The target is a DUF2505 domain-containing protein from Tsukamurella. Its site is a largely hydrophobic surface formed by helices, strands and loops, with several charged residues alongside.

Target sequence: MPRRFSVRADSPAPVAAVLGAFGDARYWRDRFTEFGGGLELTALDVDDAGAISVRTVQDVRRESMAPLLARLYPRELRVLATERWVPVGDSADGTITVTVQGAPGAGEAAARLDAADRGCVLRVDGEVRVRVPVLGGPVERLVAHGFAAHVPELQRFTDEWLAAHA

Starting design, a helical minibinder of 78 residues: MMTKEDFKELLKFVIKKKENPFVYVVIVRAYVKSLRRNGEKVDPLEIIEVMVEVFKVYDPNFEDWKDAFDEAIEEIKQ

Co-folded model of the target and the binder:
Amino acid sequence: MPRRFSVRADSPAPVAAVLGAFGDARYWRDRFTEFGGGLELTALDVDDAGAISVRTVQDVRRESMAPLLARLYPRELRVLATERWVPVGDSADGTITVTVQGAPGAGEAAARLDAADRGCVLRVDGEVRVRVPVLGGPVERLVAHGFAAHVPELQRFTDEWLAAHA
Amino acid sequence: MMTKEDFKELLKFVIKKKENPFVYVVIVRAYVKSLRRNGEKVDPLEIIEVMVEVFKVYDPNFEDWKDAFDEAIEEIKQ
Repeated sequence: MPRRFSVRADSPAPVAAVLGAFGDARYWRDRFTEFGGGLELTALDVDDAGAISVRTVQDVRRESMAPLLARLYPRELRVLATERWVPVGDSADGTITVTVQGAPGAGEAAARLDAADRGCVLRVDGEVRVRVPVLGGPVERLVAHGFAAHVPELQRFTDEWLAAHA
Repeated sequence: MMTKEDFKELLKFVIKKKENPFVYVVIVRAYVKSLRRNGEKVDPLEIIEVMVEVFKVYDPNFEDWKDAFDEAIEEIKQ
């Protein structure tokens, strides 16, 4: 059974501003510098209706510690993520998928931005699956916690980014 | 062979970079597979306790993780 997580984050920014950041390549590059580094934005599209599609890849072996990992684990290891946001009235619906190429792991989440009196509220409901010999369940729990803890940090970053680029 | 020290160094890197949590999966899986390939014992409690040790030193928000680690340890003991 996959591990589920649910999390809420408040933002002082209105939904439209948050979506504006998600549609801006500078936002993703700055976010990747703050979180993880070495991520590559492989697609960013904003359609005529304002829907945003984002695709990223991280080759785990290409970061500064990656020579150690490449020497010890010679197969290709990539984290692939897609993220899509669709404006719905004064709100937005999001879907996120993450897969690990070269190792069994996957995650998916449904997200929503709702307008609030002062800004918006982000809600994320997700689940993760991992296959690690002997440790699958315990590691799944830690990964699910990691995502739940990460969401408010990402929203804080987005808020700060918007303030700096306003 | 991936030593325990190699495993710790990779975890430290992931924490400091605020990596996507799936990168922890990659590193833990690589360590477990390295132990198995070299005929080493795979002790799940020892591996989680090493993770606790590294997170405690390097993650400034370790208190948020503590309950999750305690629960993972309890899951192993059952």

Nothing here is measured in a binding experiment; structures and outcomes alike come from a model that predicts structure. Each mutant carries substitutions in the binder and is compared with the current lead, which at first is the starting design.

Q: Phe69, in binder helix 4, rests against the target's Leu142. What does F69N do?

A: By the model, this mutant is far less likely to bind. Asn69 makes no stable contact with the target, and the distant salt bridge from binder Lys18 to target Glu34 also disappears. A small polar amide probably cannot replace an aromatic ring against leucine.

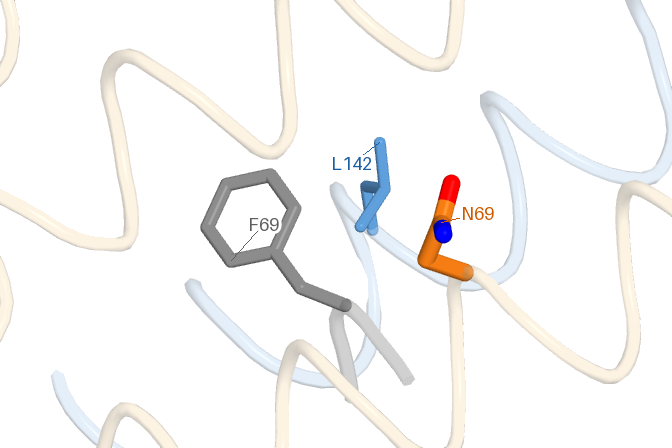
F69N beside target Leu142, with the old side chain in gray, the new one in orange and the target in blue. These views use one predicted model apiece and draw its polar contacts as dashes; the discussion ignores those that don't recur across predictions.

Q: Binder loop residue Glu19 touches target Gly36 and hydrogen-bonds to Gln58, while Arg29 in binder helix 2 meets target Pro104 and Val132. How does E19D with R29K fare?

A: Predicted binding becomes far less likely. The model cannot place the binder reliably, so there are no contacts to explain the result. Both charges are preserved, which suggests that side-chain reach or shape matters at one position or both.

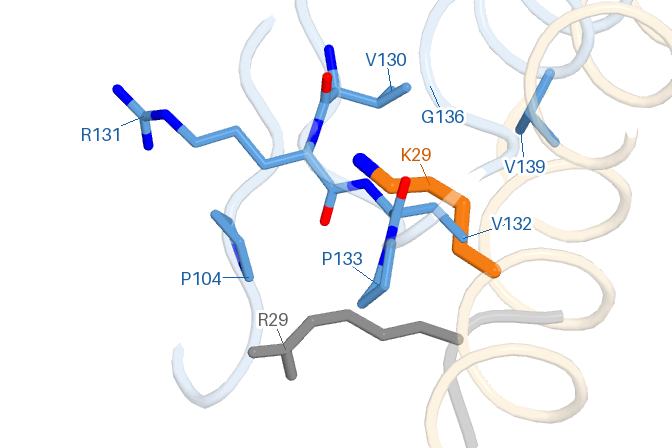
R29K, overlaid on the earlier design's pose, near target Pro104, Arg131 and Val132.

Q: In binder helix 2, Phe22 occupies a target pocket that includes Val98, Val100, Val128, Val130 and Phe147, and binder Val26 touches target Leu77. What follows from F22I with V26I?

A: The mutant is far more likely to bind, by the model, and becomes the current lead. Ile22 keeps much of the pocket and adds target Val79, though it no longer reaches Val128 or Val130. Ile26 extends to target Val60 and Val100. The isoleucines may fit this valine-rich surface better, but neither can be credited alone.

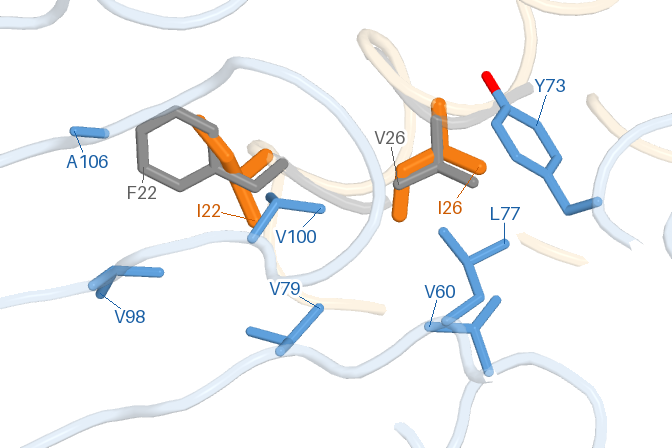
F22I and V26I among target Val60, Leu77, Val79, Val98 and Val100.

Q: Binder Glu19 hydrogen-bonds to target Gln58 and lies near the like-charged Glu63. Trp65, in binder helix 4, covers target Leu142, His145 and Gly146. What about E19M with W65E?

A: The model rates this pair less likely to bind. Met19 retains only target Gly36, and Glu65 only target His145. Losing the hydrogen bond and the broad ring plausibly outweighs any relief from charge repulsion.

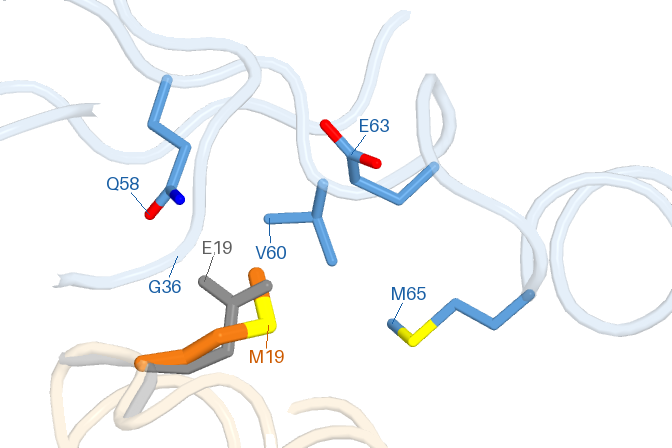
E19M near target Gly36, Gln58 and Glu63.

Q: What if W65S alone replaces that ring over target Leu142, His145 and Gly146?

A: Binding is again less likely in the prediction. Ser65 hydrogen-bonds to target His145 but gives up Leu142 and Gly146. With the position tested alone, the tryptophan's wide surface appears to be worth more than the new polar bond.

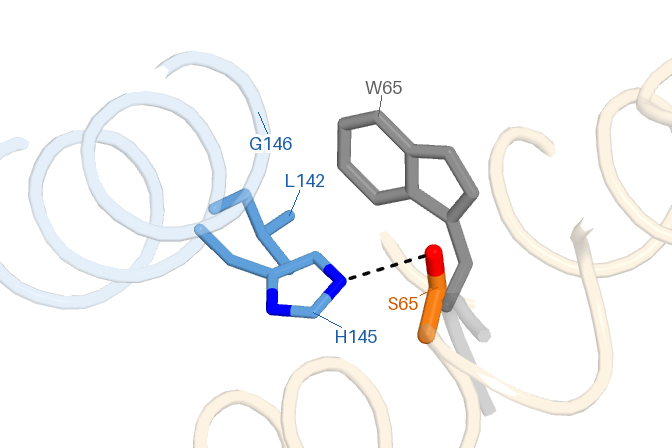
W65S beside target Leu142, His145 and Gly146.

Q: Val25, in binder helix 2, sits against target Val130. How does V25A compare?

A: It is more likely to bind, by the model, so the current lead now carries F22I, V25A and V26I. Ala25 still touches target Val130. Elsewhere, binder Phe13 reaches target Arg62, binder Glu19 forms a salt bridge with that arginine, and binder Asn20 meets target Phe147. The smaller side chain may let the helix settle more comfortably.

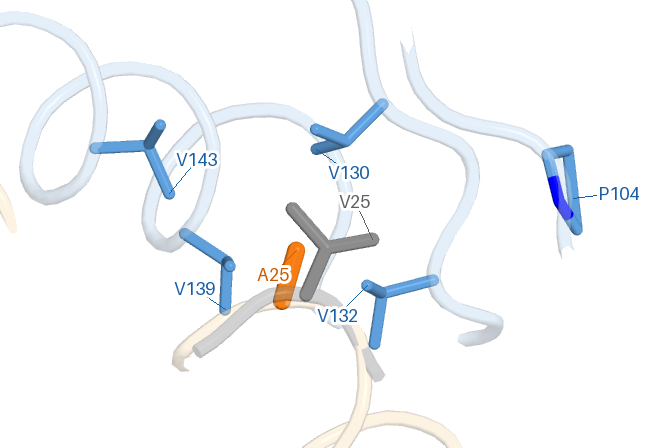
V25A near target Val130, Val139 and Val143.

Q: Ile48, in binder helix 3, contacts target Leu135. What is the effect of I48M?

A: The modelled chance of binding stays about level, and the substitution is not kept. Met48 lies against target Pro138 and Leu142 instead, apparently trading one hydrophobic patch for a comparable one.

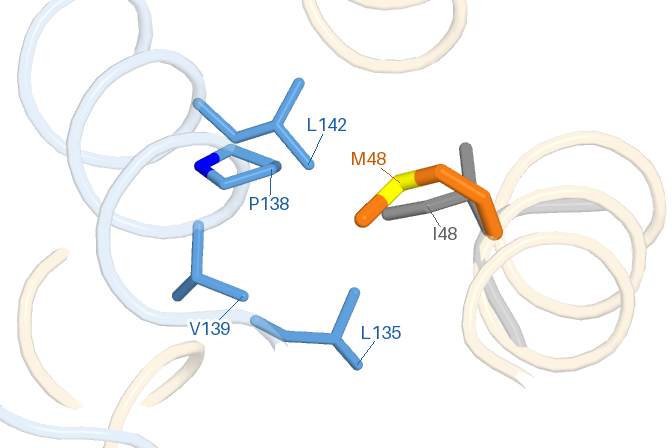
I48M with target Leu135, Pro138 and Leu142.

Q: Pro44, also in binder helix 3, leans on target Val134 and Leu135. What happens with P44G?

A: The mutant is about as likely to bind as the current lead, by the model. Gly44 only grazes those target residues, so the proline's contact with this loop probably contributes little.

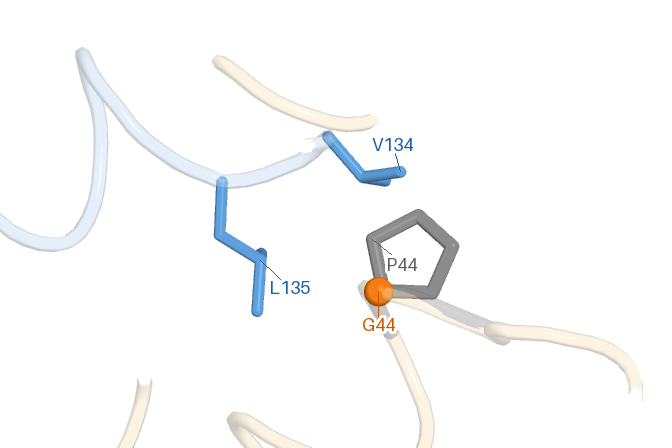
P44G next to target Val134 and Leu135.

Q: Val28, in binder helix 2, touches target Val132 and Val139. Where does V28F rank?

A: The prediction hardly moves. Phe28 keeps those partners and adds target Leu135, but binder Ile22 loses target Val143 and binder Met51 loses target Leu142. The gains and losses may cancel.

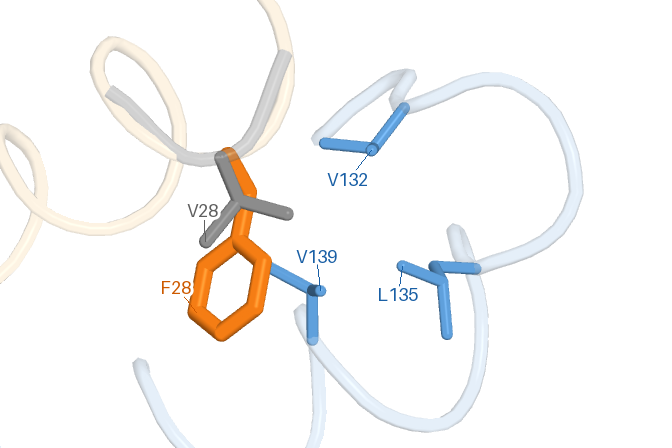
V28F among target Val132, Leu135 and Val139.

Q: Binder loop residue Lys18 forms a salt bridge with target Glu34 and lies against Phe35. What does K18R do?

A: Binding is neither clearly more nor less likely, by the model. Arg18 makes the same contacts, suggesting that either long, positive side chain serves.

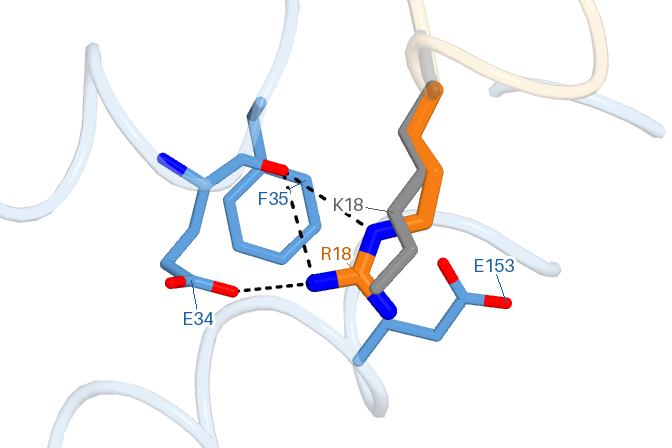
K18R near target Glu34, Phe35 and Glu153.

Q: In binder helix 2, Ala25 touches target Val130, and Ala30 touches target Leu72 and Tyr73. How does A25I with A30V turn out?

A: The model makes this mutant far less likely to bind. Ile25 adds target Gly105 and Val143, and Val30 exchanges target Leu72 for Leu69, while binder Phe13 and Lys17 lose target Glu63. Extra bulk may push the binder out of position. That fits the V25A result, although either substitution could be responsible.

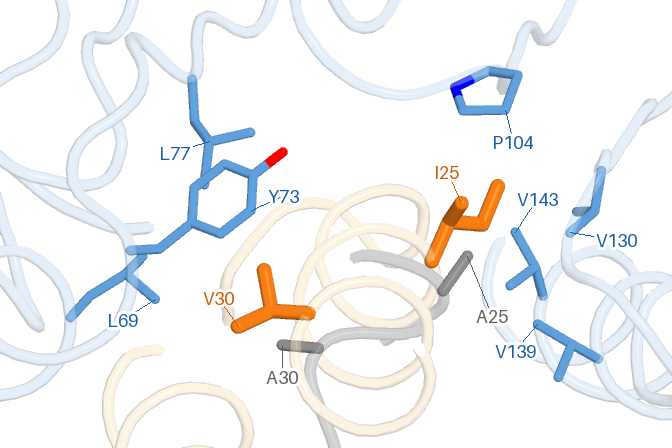
A25I and A30V with target Leu69, Tyr73, Val130 and Val143.

Q: Glu71, in binder helix 4, makes a salt bridge with target Arg141. What comes of E71S?

A: The computed likelihood of binding is much the same. Ser71 touches the arginine without the salt bridge. That bridge seems dispensable, perhaps because binder Glu75 also pairs with target Arg141.

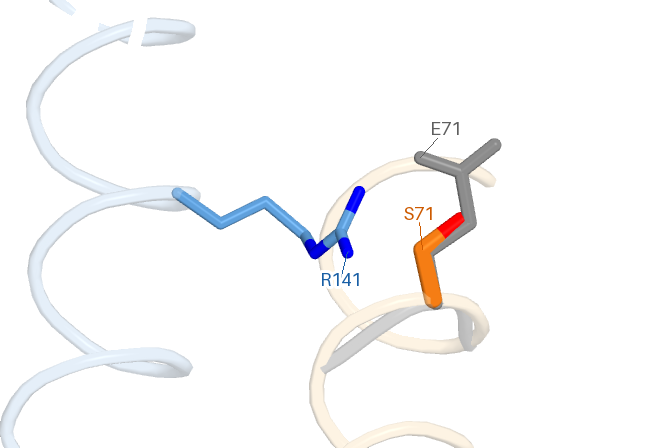
E71S beside target Arg141.

Q: Ile76, near the end of binder helix 4, meets target Leu135 and Pro138. How does I76V fare?

A: By the model, it is roughly as likely to bind. The shorter Val76 reaches only target Pro138, so the contact with Leu135 appears to matter little here.

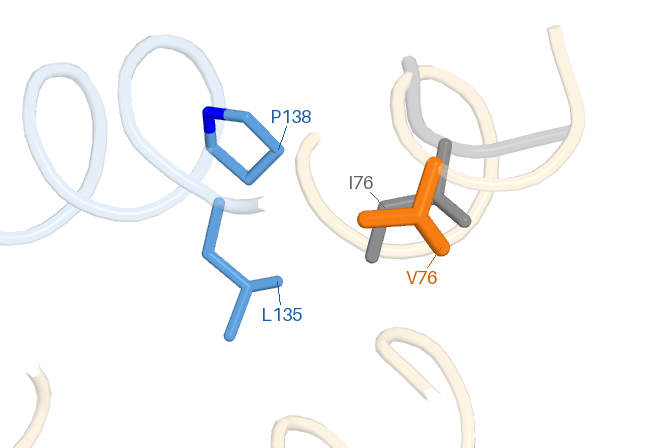
I76V with target Leu135 and Pro138.

Q: Lys17, in binder helix 1, has a backbone-to-backbone hydrogen bond with target Gly36 and a salt bridge with Glu63. What about K17H?

A: The model sees little difference. His17 gives up the salt bridge but keeps the backbone bond, which needs no particular side chain and may explain the tolerance.

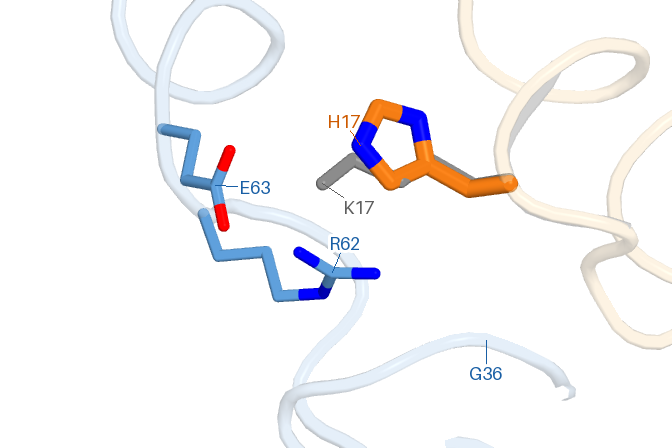
K17H near target Gly36, Arg62 and Glu63.

Q: In binder helix 2, Pro21 contacts target Gly146, Phe147 and His150, while Ile26 nestles among target Val60, Tyr73, Leu77 and Val100. What follows from P21V with I26S?

A: This mutant is predicted to be less likely to bind. Val21 trades target His150 for Val143, and Ser26 retains only a backbone hydrogen bond to target Tyr73. Lost hydrophobic packing at position 26 is a plausible cause, though removing the proline may contribute.

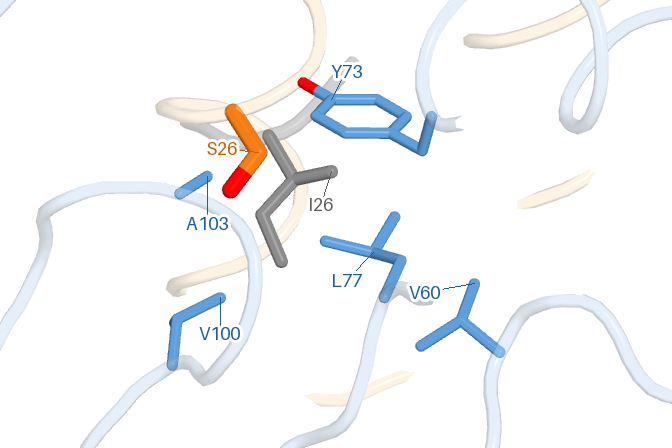
I26S among target Val60, Tyr73, Leu77 and Val100.

Q: Binder Lys17 bonds with target Gly36 and Glu63, and binder Ala25 touches target Val130. How does K17L with A25L compare?

A: Binding becomes far less likely, by the model. Leu17 keeps just the backbone bond, Leu25 adds target Val139, and binder Phe13 slips off target Arg62 and Glu63. Since K17H sheds the same salt bridge at little cost, crowding at position 25 is the likelier cause, though it is not isolated.

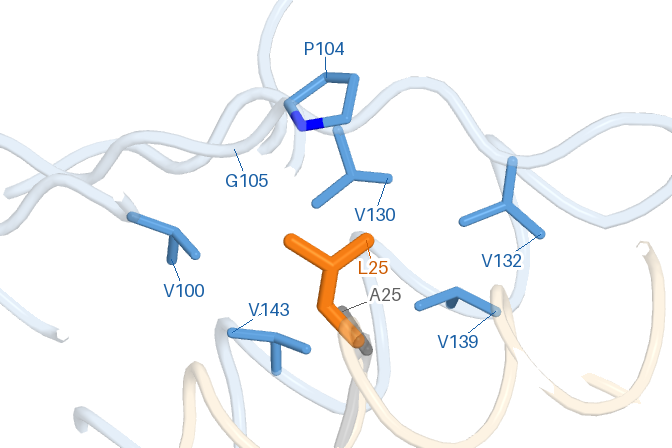
A25L near target Gly105, Val130, Val139 and Val143.

Q: In the current lead, Arg29 hydrogen-bonds to target Tyr73 and lies along Pro104 and Val132. What does R29D do?

A: The charge reversal leaves predicted binding about as likely. Asp29 still engages target Tyr73 and Pro104, so a positive charge seems unnecessary. This hints that E19D drives the earlier loss with R29K, although that mutant has a different background and a different residue here.

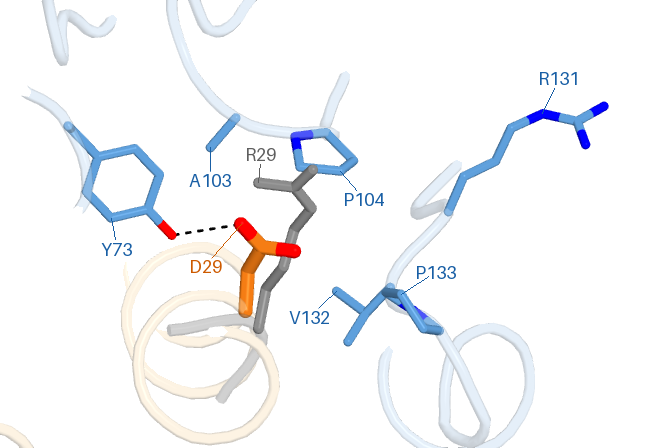
R29D with target Tyr73, Pro104 and Val132.

Q: In binder helix 4, Phe69 touches target Leu142, while Glu75 forms salt bridges with target Arg3 and Arg141 and rests on Gly137 and Pro138. What is the result of F69W with E75G?

A: The model finds the pair far less likely to bind. Trp69 still meets target Leu142, but Gly75 has no lasting contact with the target. Lost salt bridges and glycine's tendency to loosen helices could explain this, as could the larger ring at position 69.

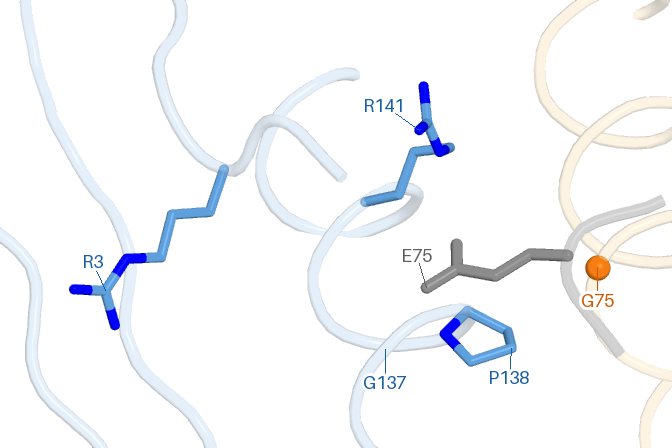
E75G near target Arg3, Gly137, Pro138 and Arg141.

The best design overall carries F22I, V25A and V26I. By the model, it is far more likely to bind than the start, and its interface is predicted with confidence.

Final sequence: MMTKEDFKELLKFVIKKKENPIVYAIIVRAYVKSLRRNGEKVDPLEIIEVMVEVFKVYDPNFEDWKDAFDEAIEEIKQ

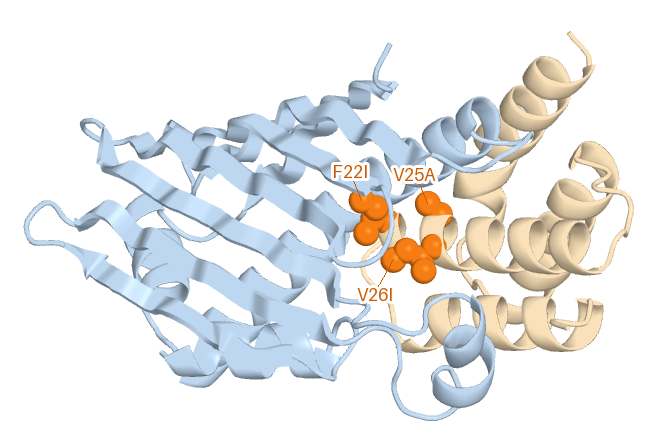
The final complex, with the target in pale blue, the binder in pale orange and the side chains of F22I, V25A and V26I as orange spheres.

The predictions favor a binder whose helix 2 fits closely into the target's hydrophobic surface, with isoleucine at positions 22 and 26 and a small alanine at 25, facing target Val130. In binder helix 4, they favor Trp65 and Phe69 as aromatic cover for target Leu142. Glutamate is best kept at binder position 19, facing target Gln58 and Arg62, and at 75, facing target Arg3 and Arg141, though that evidence comes from paired substitutions.

The things to avoid are bulk at binder position 25, small polar residues at 65 and 69, and probably serine at 26 and glycine at 75. Binder positions 17, 18, 28, 29, 44, 48, 71 and 76 each tolerate the substitution tested there alone, with no clear predicted gain.